Substitutions in a minibinder against a Streptomyces nuclear transport factor 2 family protein

The target was a nuclear transport factor 2 family protein from Streptomyces.

Target sequence: MTDSQTIAAQTEQTRQLVTEFYRIATGVGATMTLPELIHPDIVLEEPAFFFQHGIHRGIDAMGAISPIVGELLDRTSIQVKSIVADGDRAFAVFTVEMLDNHDQALIAEYWEVRDGKLALLRIFPHDPSPYMARQNRIVRAQADAIPTISLG

Starting binder sequence: MDLDERFRRDLERARERLRRARGDPARLRRAAVNARFIRSMYPEEYQARFRRLLRAFAEKNPGLDADLDF

Co-folded model of the target and the binder:
């Protein structure tokens, strides 16, 4: 298998894994569970304006943040606009509605694959404004219960 | 963190969201999809427990659709 054919196969695997994540997130068409899809050592990078900003390591840390995200966003409203993959990396661009006022957010998420599983997620909201009023109200006390990430 | 502690908290948060969503089909669907996503973060044995406990909750609460998939 040539290097170009290997990269093409990796690219298609990456696209399929990222697509499956959004199927699980929306509850439509999923064929895997998250433990089958997500590397146990996943790195989650949250944007600077988010109250849980920074780098979070491990599926347990992702699991601690995910319920709070579910209080901000309507996951059923996710519409994936594009997935662009190259080798073991990809960007997904999608829209999603805020729960409280149905404002639409445009988000890019950068993914890396390792060992056939999603191993890094870096989140790039286009505009923080839809998040800010809701997150400030919801979770200052709850955010103190979520451990800050170790860079070790 | 103790996985059992996190499971108990996630389950209770899922129940509370469902309880608050009674009488509102759109809120109920959103709560159910969110519960499935949180359940998916767990090893398979926890997922079966999560699903079973939420279905038992739904059966006791007539405002919840029995077809909700947790």

Every structure and binding outcome described here was predicted by computer, not measured.

The first mutant, I38V, was predicted to be tolerated, with no real change from the starting design. I38, in the binder's second helix, lay against the target's S66 and P67. Valine is one carbon shorter, and it kept the contact with P67 while losing the one with S66. Reaching S66 from this position therefore seemed to matter little. With nothing gained, the starting design remained the template.

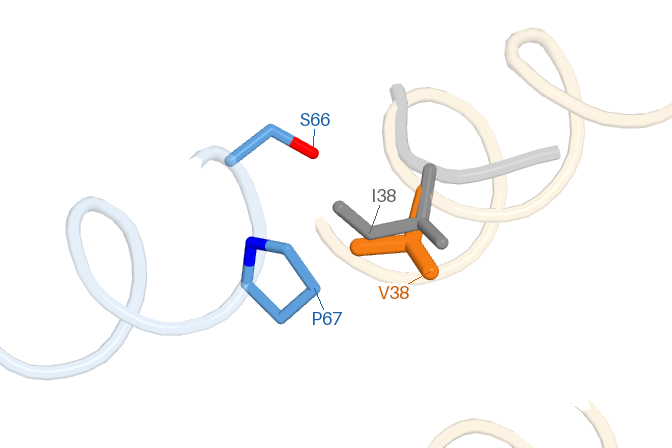
I38V beside target S66 and P67, with the old side chain in gray, the new one in orange and the target's residues in blue. Each close-up shows one of several predicted models, with close polar atoms joined by dashes; a bond that most other predictions lack is treated as absent in the text.

N34R was predicted to be damaging. In the template, N34 of the second helix made a hydrogen bond to the target's R75. The mutant could not be placed reliably on the target, so there were no new contacts to inspect. A likely explanation is that it replaced a small hydrogen bond acceptor with a long, positively charged side chain facing another arginine. It was not kept.

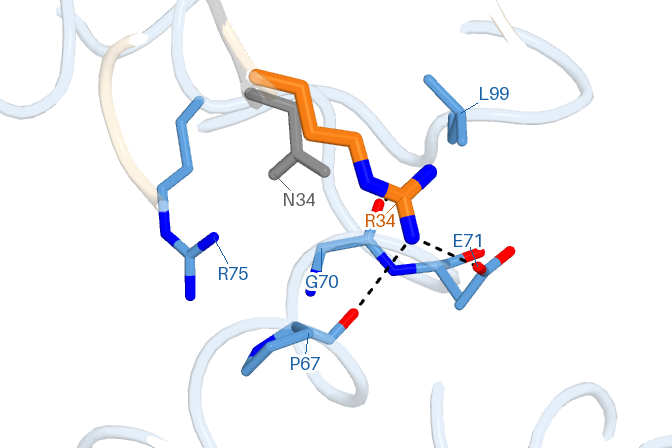
N34R, shown with target P67, G70, E71, R75 and L99.

With I38P, the modelled interaction got weaker. The isoleucine that had rested against target S66 and P67 was gone, and the prediction no longer settled on a binding arrangement. Proline lacks the backbone NH that a helix uses for hydrogen bonding. Since valine had been acceptable here, distortion of the second helix seems a better explanation than the smaller side chain. The template kept I38.

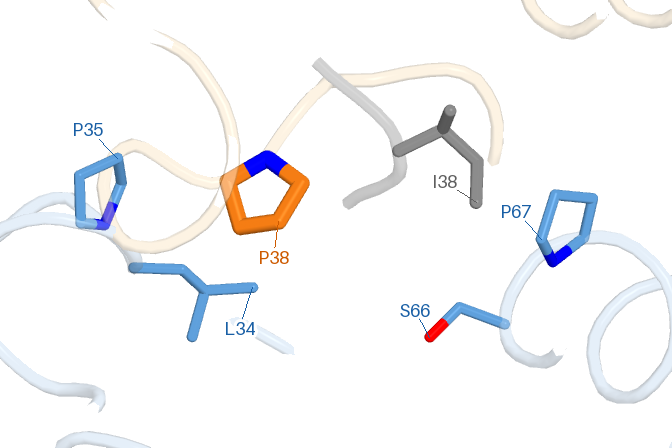
I38P laid onto the template's pose, with target L34, P35, S66 and P67.

The predicted effect of R6H/R17S/I38D was negative. Both arginines belonged to the binder's first helix. R6 had formed a salt bridge with target D60, hydrogen bonded to its backbone and touched G63, while R17 had formed a salt bridge with E71 and a hydrogen bond to the backbone of G70. Histidine and serine offer neither the reach nor the dependable charge of arginine, and aspartate would bring a negative charge up to the nonpolar ring of target P67. Any of these could have contributed. The mutant had no trustworthy bound model and was dropped.

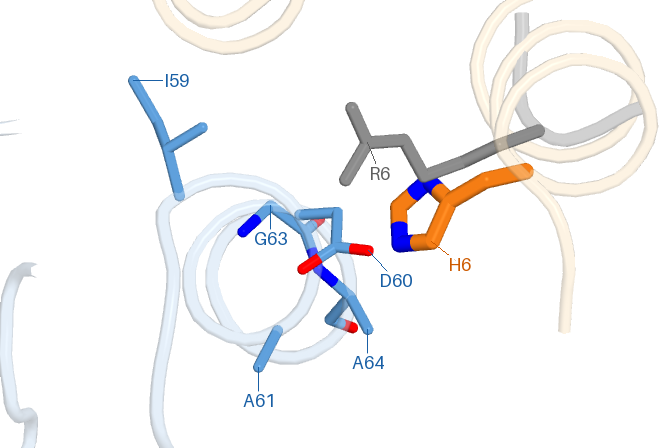
The R6H substitution, with target I59, D60, A61, G63 and A64.

V33T was predicted to bind more weakly. V33, in the second helix, sat against the target's T26 and T76, and with threonine the binder's placement became uncertain. The two side chains have nearly the same shape, but threonine has a hydroxyl in place of a methyl group. This suggests that the spot favored a nonpolar surface, even though the neighboring target residues were themselves threonines. Valine stayed.

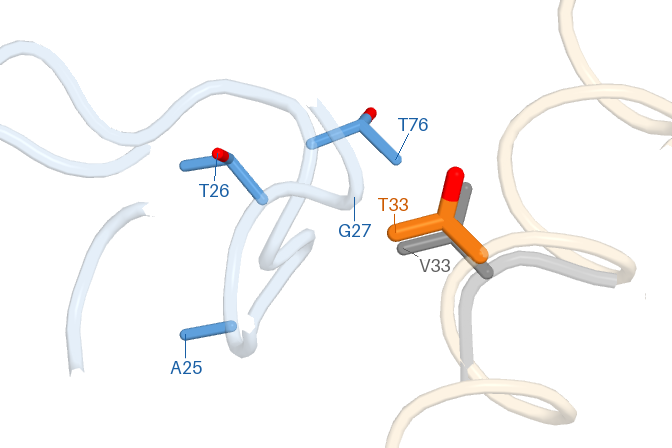
V33T among target A25, T26, G27 and T76.

R6Y was predicted to be harmful. It removed the arginine that had paired with target D60 and lain against G63, and no dependable complex emerged. Tyrosine can donate a hydrogen bond, but it is uncharged and much less flexible. Loss of the charge pair or a poor fit for the ring could each account for the outcome, and the substitution was not carried forward.

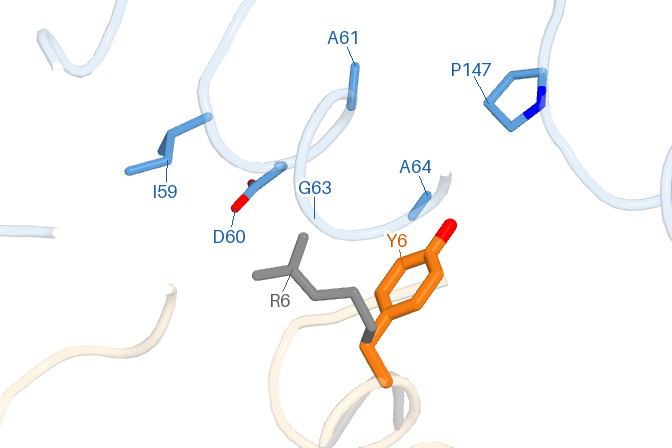
R6Y superimposed on the template's pose, near target I59, D60, G63, A64 and P147.

For Y42K, the predicted effect was strongly positive. Binder Y42 lay in the loop after the second helix and only grazed the target's P35, and the lysine made no consistent contact with the target. Elsewhere, binder M41 gained a contact with target S66. R6 lost its hydrogen bond to the D60 backbone, R30 lost its packing against D74, and V33 lost contact with T26. These changes do not explain such a large gain. Possibly a flexible, soluble residue suited the edge of the interface better than an aromatic ring. This mutant became the template.

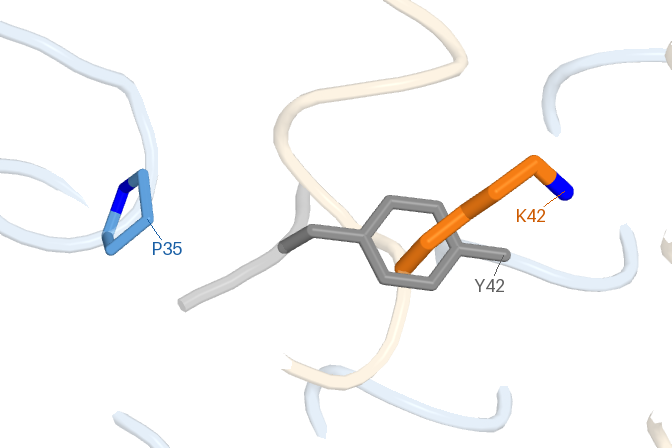
Y42K next to target P35.

On that template, L68G made the modelled interaction much weaker. Position 68 was in a loop near the binder's C terminus, and neither leucine nor glycine was in regular contact with the target. Even so, the binder shifted on the target, R17 lost its hydrogen bond to the backbone of target G70, and M41 came away from S66. The effect was presumably indirect: the leucine may have helped hold the binder's own fold together, which a flexible glycine would do poorly. L68 was retained.

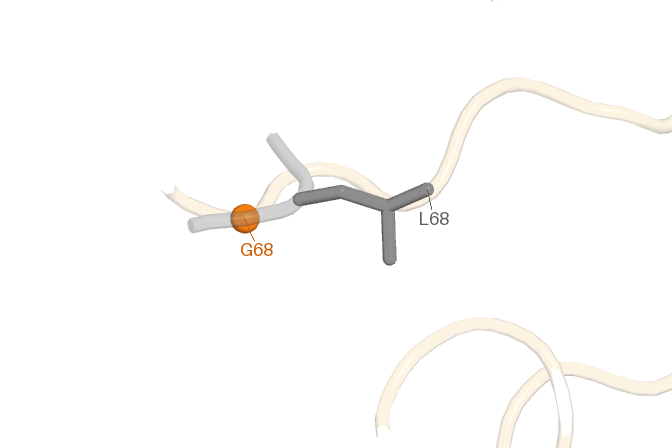
L68G, with no target residue close enough to be drawn.

P25L was predicted to be very damaging. Binder P25, at the start of the second helix, had no lasting contact with the target, yet the mutant's position on the target could not be resolved. Interface contacts offer no explanation. Proline often suits the first turn of a helix, where its restricted backbone can help set the helix's direction, so the cause may again have been in the binder's structure. The template was unchanged.

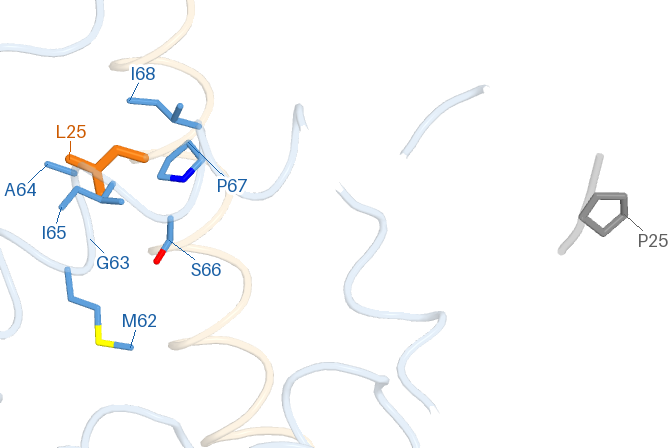
P25L placed on the template's pose, with target residues M62 through I68.

R30K/N34D/M41L was predicted to be advantageous. All three substitutions were in the second helix. Binder R30 had formed a salt bridge with target D74 and touched T76, and K30 kept only the T76 contact. At position 34, the hydrogen bond to target R75 became a salt bridge. L41 kept methionine's contacts with target L34, M62 and G63, and exchanged S66 for I59. Elsewhere, binder R17 gained a salt bridge with D74 and lost its hydrogen bond to the G70 backbone, and I38 moved off S66.

An acid facing R75 makes chemical sense and fits the earlier result with arginine at position 34. Leucine also seems well matched to a hydrophobic patch of leucine, isoleucine and methionine. None of the three substitutions was tested alone, however, so the gain belongs to the set. All three joined Y42K in the new template.

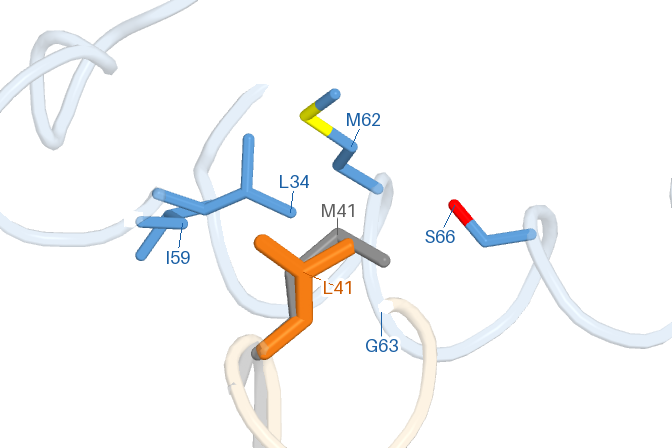
The M41L substitution against target L34, I59, M62, G63 and S66.

R6H/V33L/L41I was predicted to bind far more weakly. In the template, binder R6 now rested against target A64, V33 against T26, G27 and T76, and L41 against L34, I59, M62 and G63. The mutant gave no credible bound structure. Leucine at 33 may have been too bulky, isoleucine at 41 branches closer to the backbone and may have fitted the patch poorly, and histidine shortened the reach of position 6. Their effects could not be separated, and none was adopted.

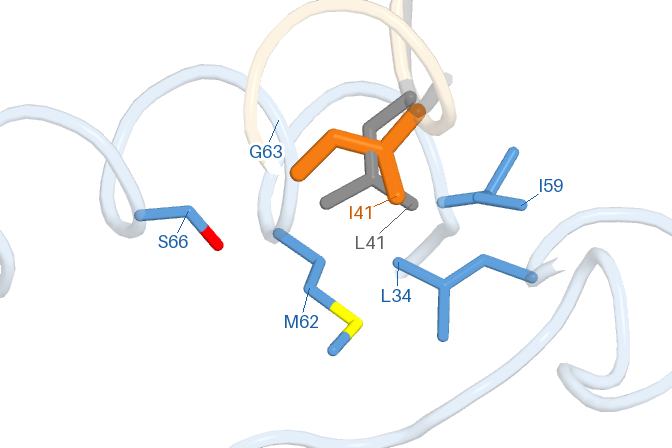
The L41I substitution, with target L34, I59, M62, G63 and S66.

I38T had a strongly negative predicted effect. Binder I38 was by then touching only target P67, and with threonine the way the two proteins met became unclear. Valine, of about the same size, had been tolerated, although on an earlier template. The comparison points to the hydroxyl as the problem, probably because it is a poor partner for a proline ring. Isoleucine was kept.

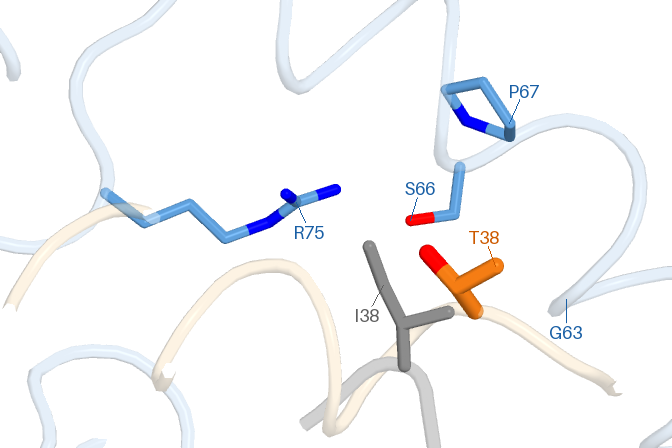
I38T near target G63, S66, P67 and R75.

The modelled interaction also got much weaker with S40Y. Binder S40, near the end of the second helix, lay against target L34. A larger side chain might seem a way to cover more of that leucine, but the tyrosine mutant had no well-defined position on the target. There was probably too little room for the ring, so the template kept serine.

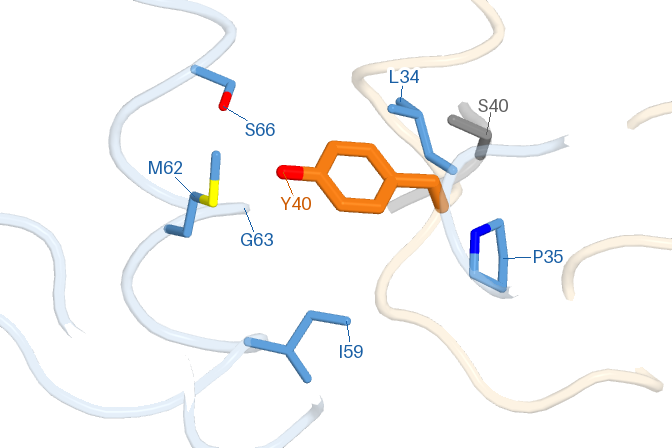
S40Y with target L34, P35, I59, M62, G63 and S66.

F37L was predicted to be very harmful. F37 extended from the binder's second helix into a largely hydrophobic pocket formed by target F21, I24, A25 and L34, with R75 alongside. With leucine there, the prediction could not fix the binder in place. Hydrophobicity alone was evidently not enough, and the pocket probably needed the volume and flat face of the aromatic ring. The substitution was discarded.

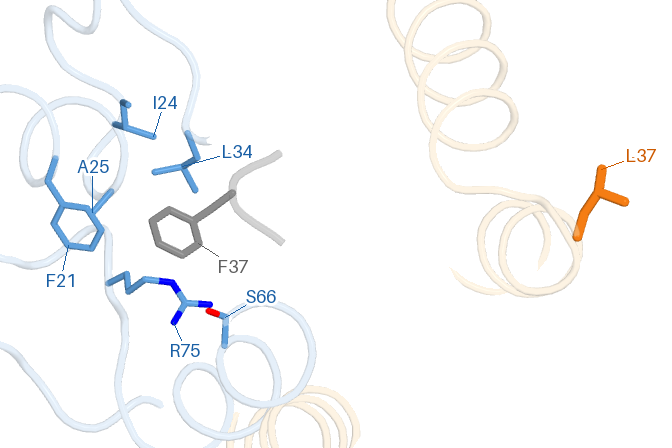
F37L overlaid on the template's pose, with target F21, I24, A25, L34, S66 and R75.

For F37Q, the predicted effect was again strongly negative. It too removed the ring from among target F21, I24, A25, L34 and R75, and left the binding arrangement in doubt. Glutamine would fill less of the pocket, as leucine would, and would also put a polar amide among mostly nonpolar side chains. F37 stayed in the template.

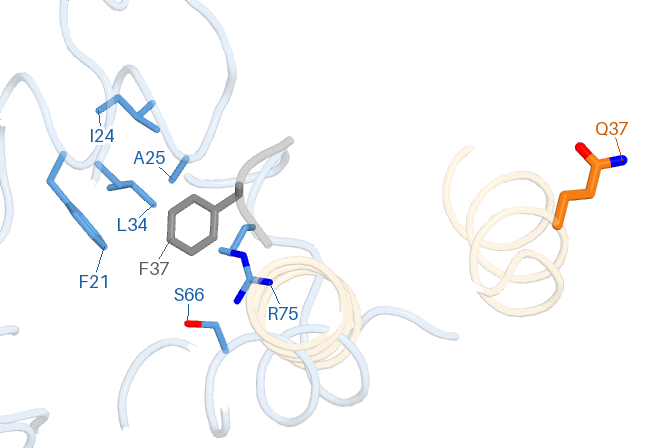
F37Q set onto the template's pose, surrounded by target F21, I24, A25, L34, S66 and R75.

D10P/F37Q/I38N was predicted to be severely damaging. Binder D10, in the first helix, and I38 had both touched target P67, while F37 had occupied the pocket at F21. No reliable complex was found. F37Q had already caused a large predicted loss alone, so this mutant said little about the other two substitutions, although a proline within a helix and a polar residue at 38 were both plausible liabilities. It was not kept.

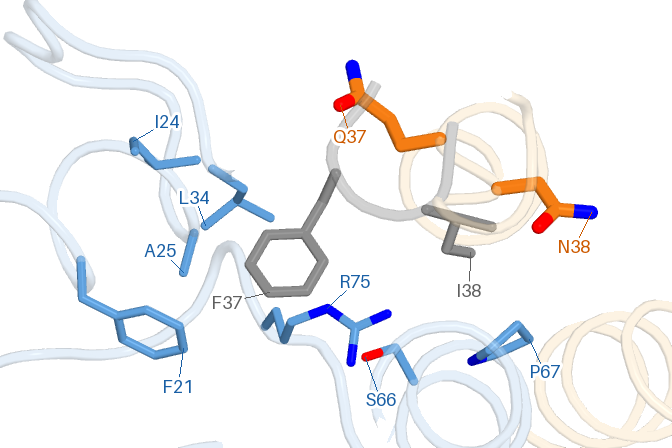
F37Q and I38N laid onto the template's pose, with target F21, I24, A25, L34, S66, P67 and R75.

The best design overall was R30K/N34D/M41L/Y42K. It was predicted to bind much more tightly than the starting design, and its interface was modelled with confidence.

Final binder sequence: MDLDERFRRDLERARERLRRARGDPARLRKAAVDARFIRSLKPEEYQARFRRLLRAFAEKNPGLDADLDF

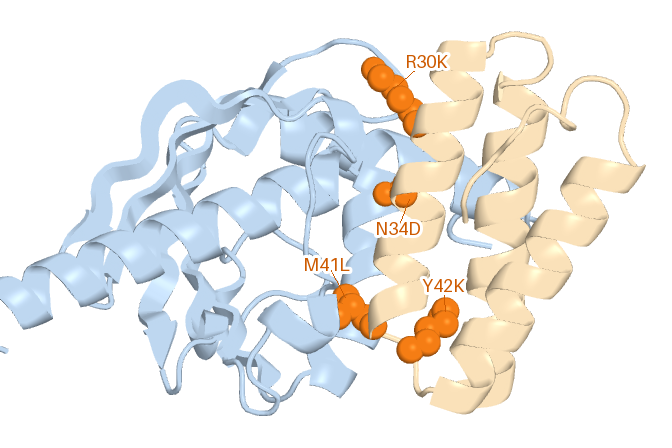
The whole final complex, with the target in pale blue, the binder in pale orange and the side chains that differ from the start as orange spheres.

For this target, the predictions favored a mostly nonpolar face on the binder's second helix. Its center was phenylalanine at 37, in the pocket of target F21, I24, A25 and L34. Around it were valine at 33 against target T26, G27 and T76, isoleucine or valine at 38 against P67, a small serine at 40 against L34, and leucine or methionine at 41 against the patch at L34 and M62.

Charge pairs bordered that face in the final model, with binder D34 opposite target R75, R13 opposite E71 and R17 opposite D74, though their individual contributions were not isolated. Binder R6, D10 and K30 added contacts with target A64, P67 and T76, respectively. Arginine was preferred to tyrosine at 6, and lysine was strongly preferred to tyrosine at 42, just outside the interface.

The predictions argued against a smaller or polar residue at 37, a hydroxyl at 33 or 38, proline at 38, a bulky ring at 40 and a positive charge at 34. They also favored keeping binder P25 and L68, which lay outside the contact surface but may have supported the fold that presented it.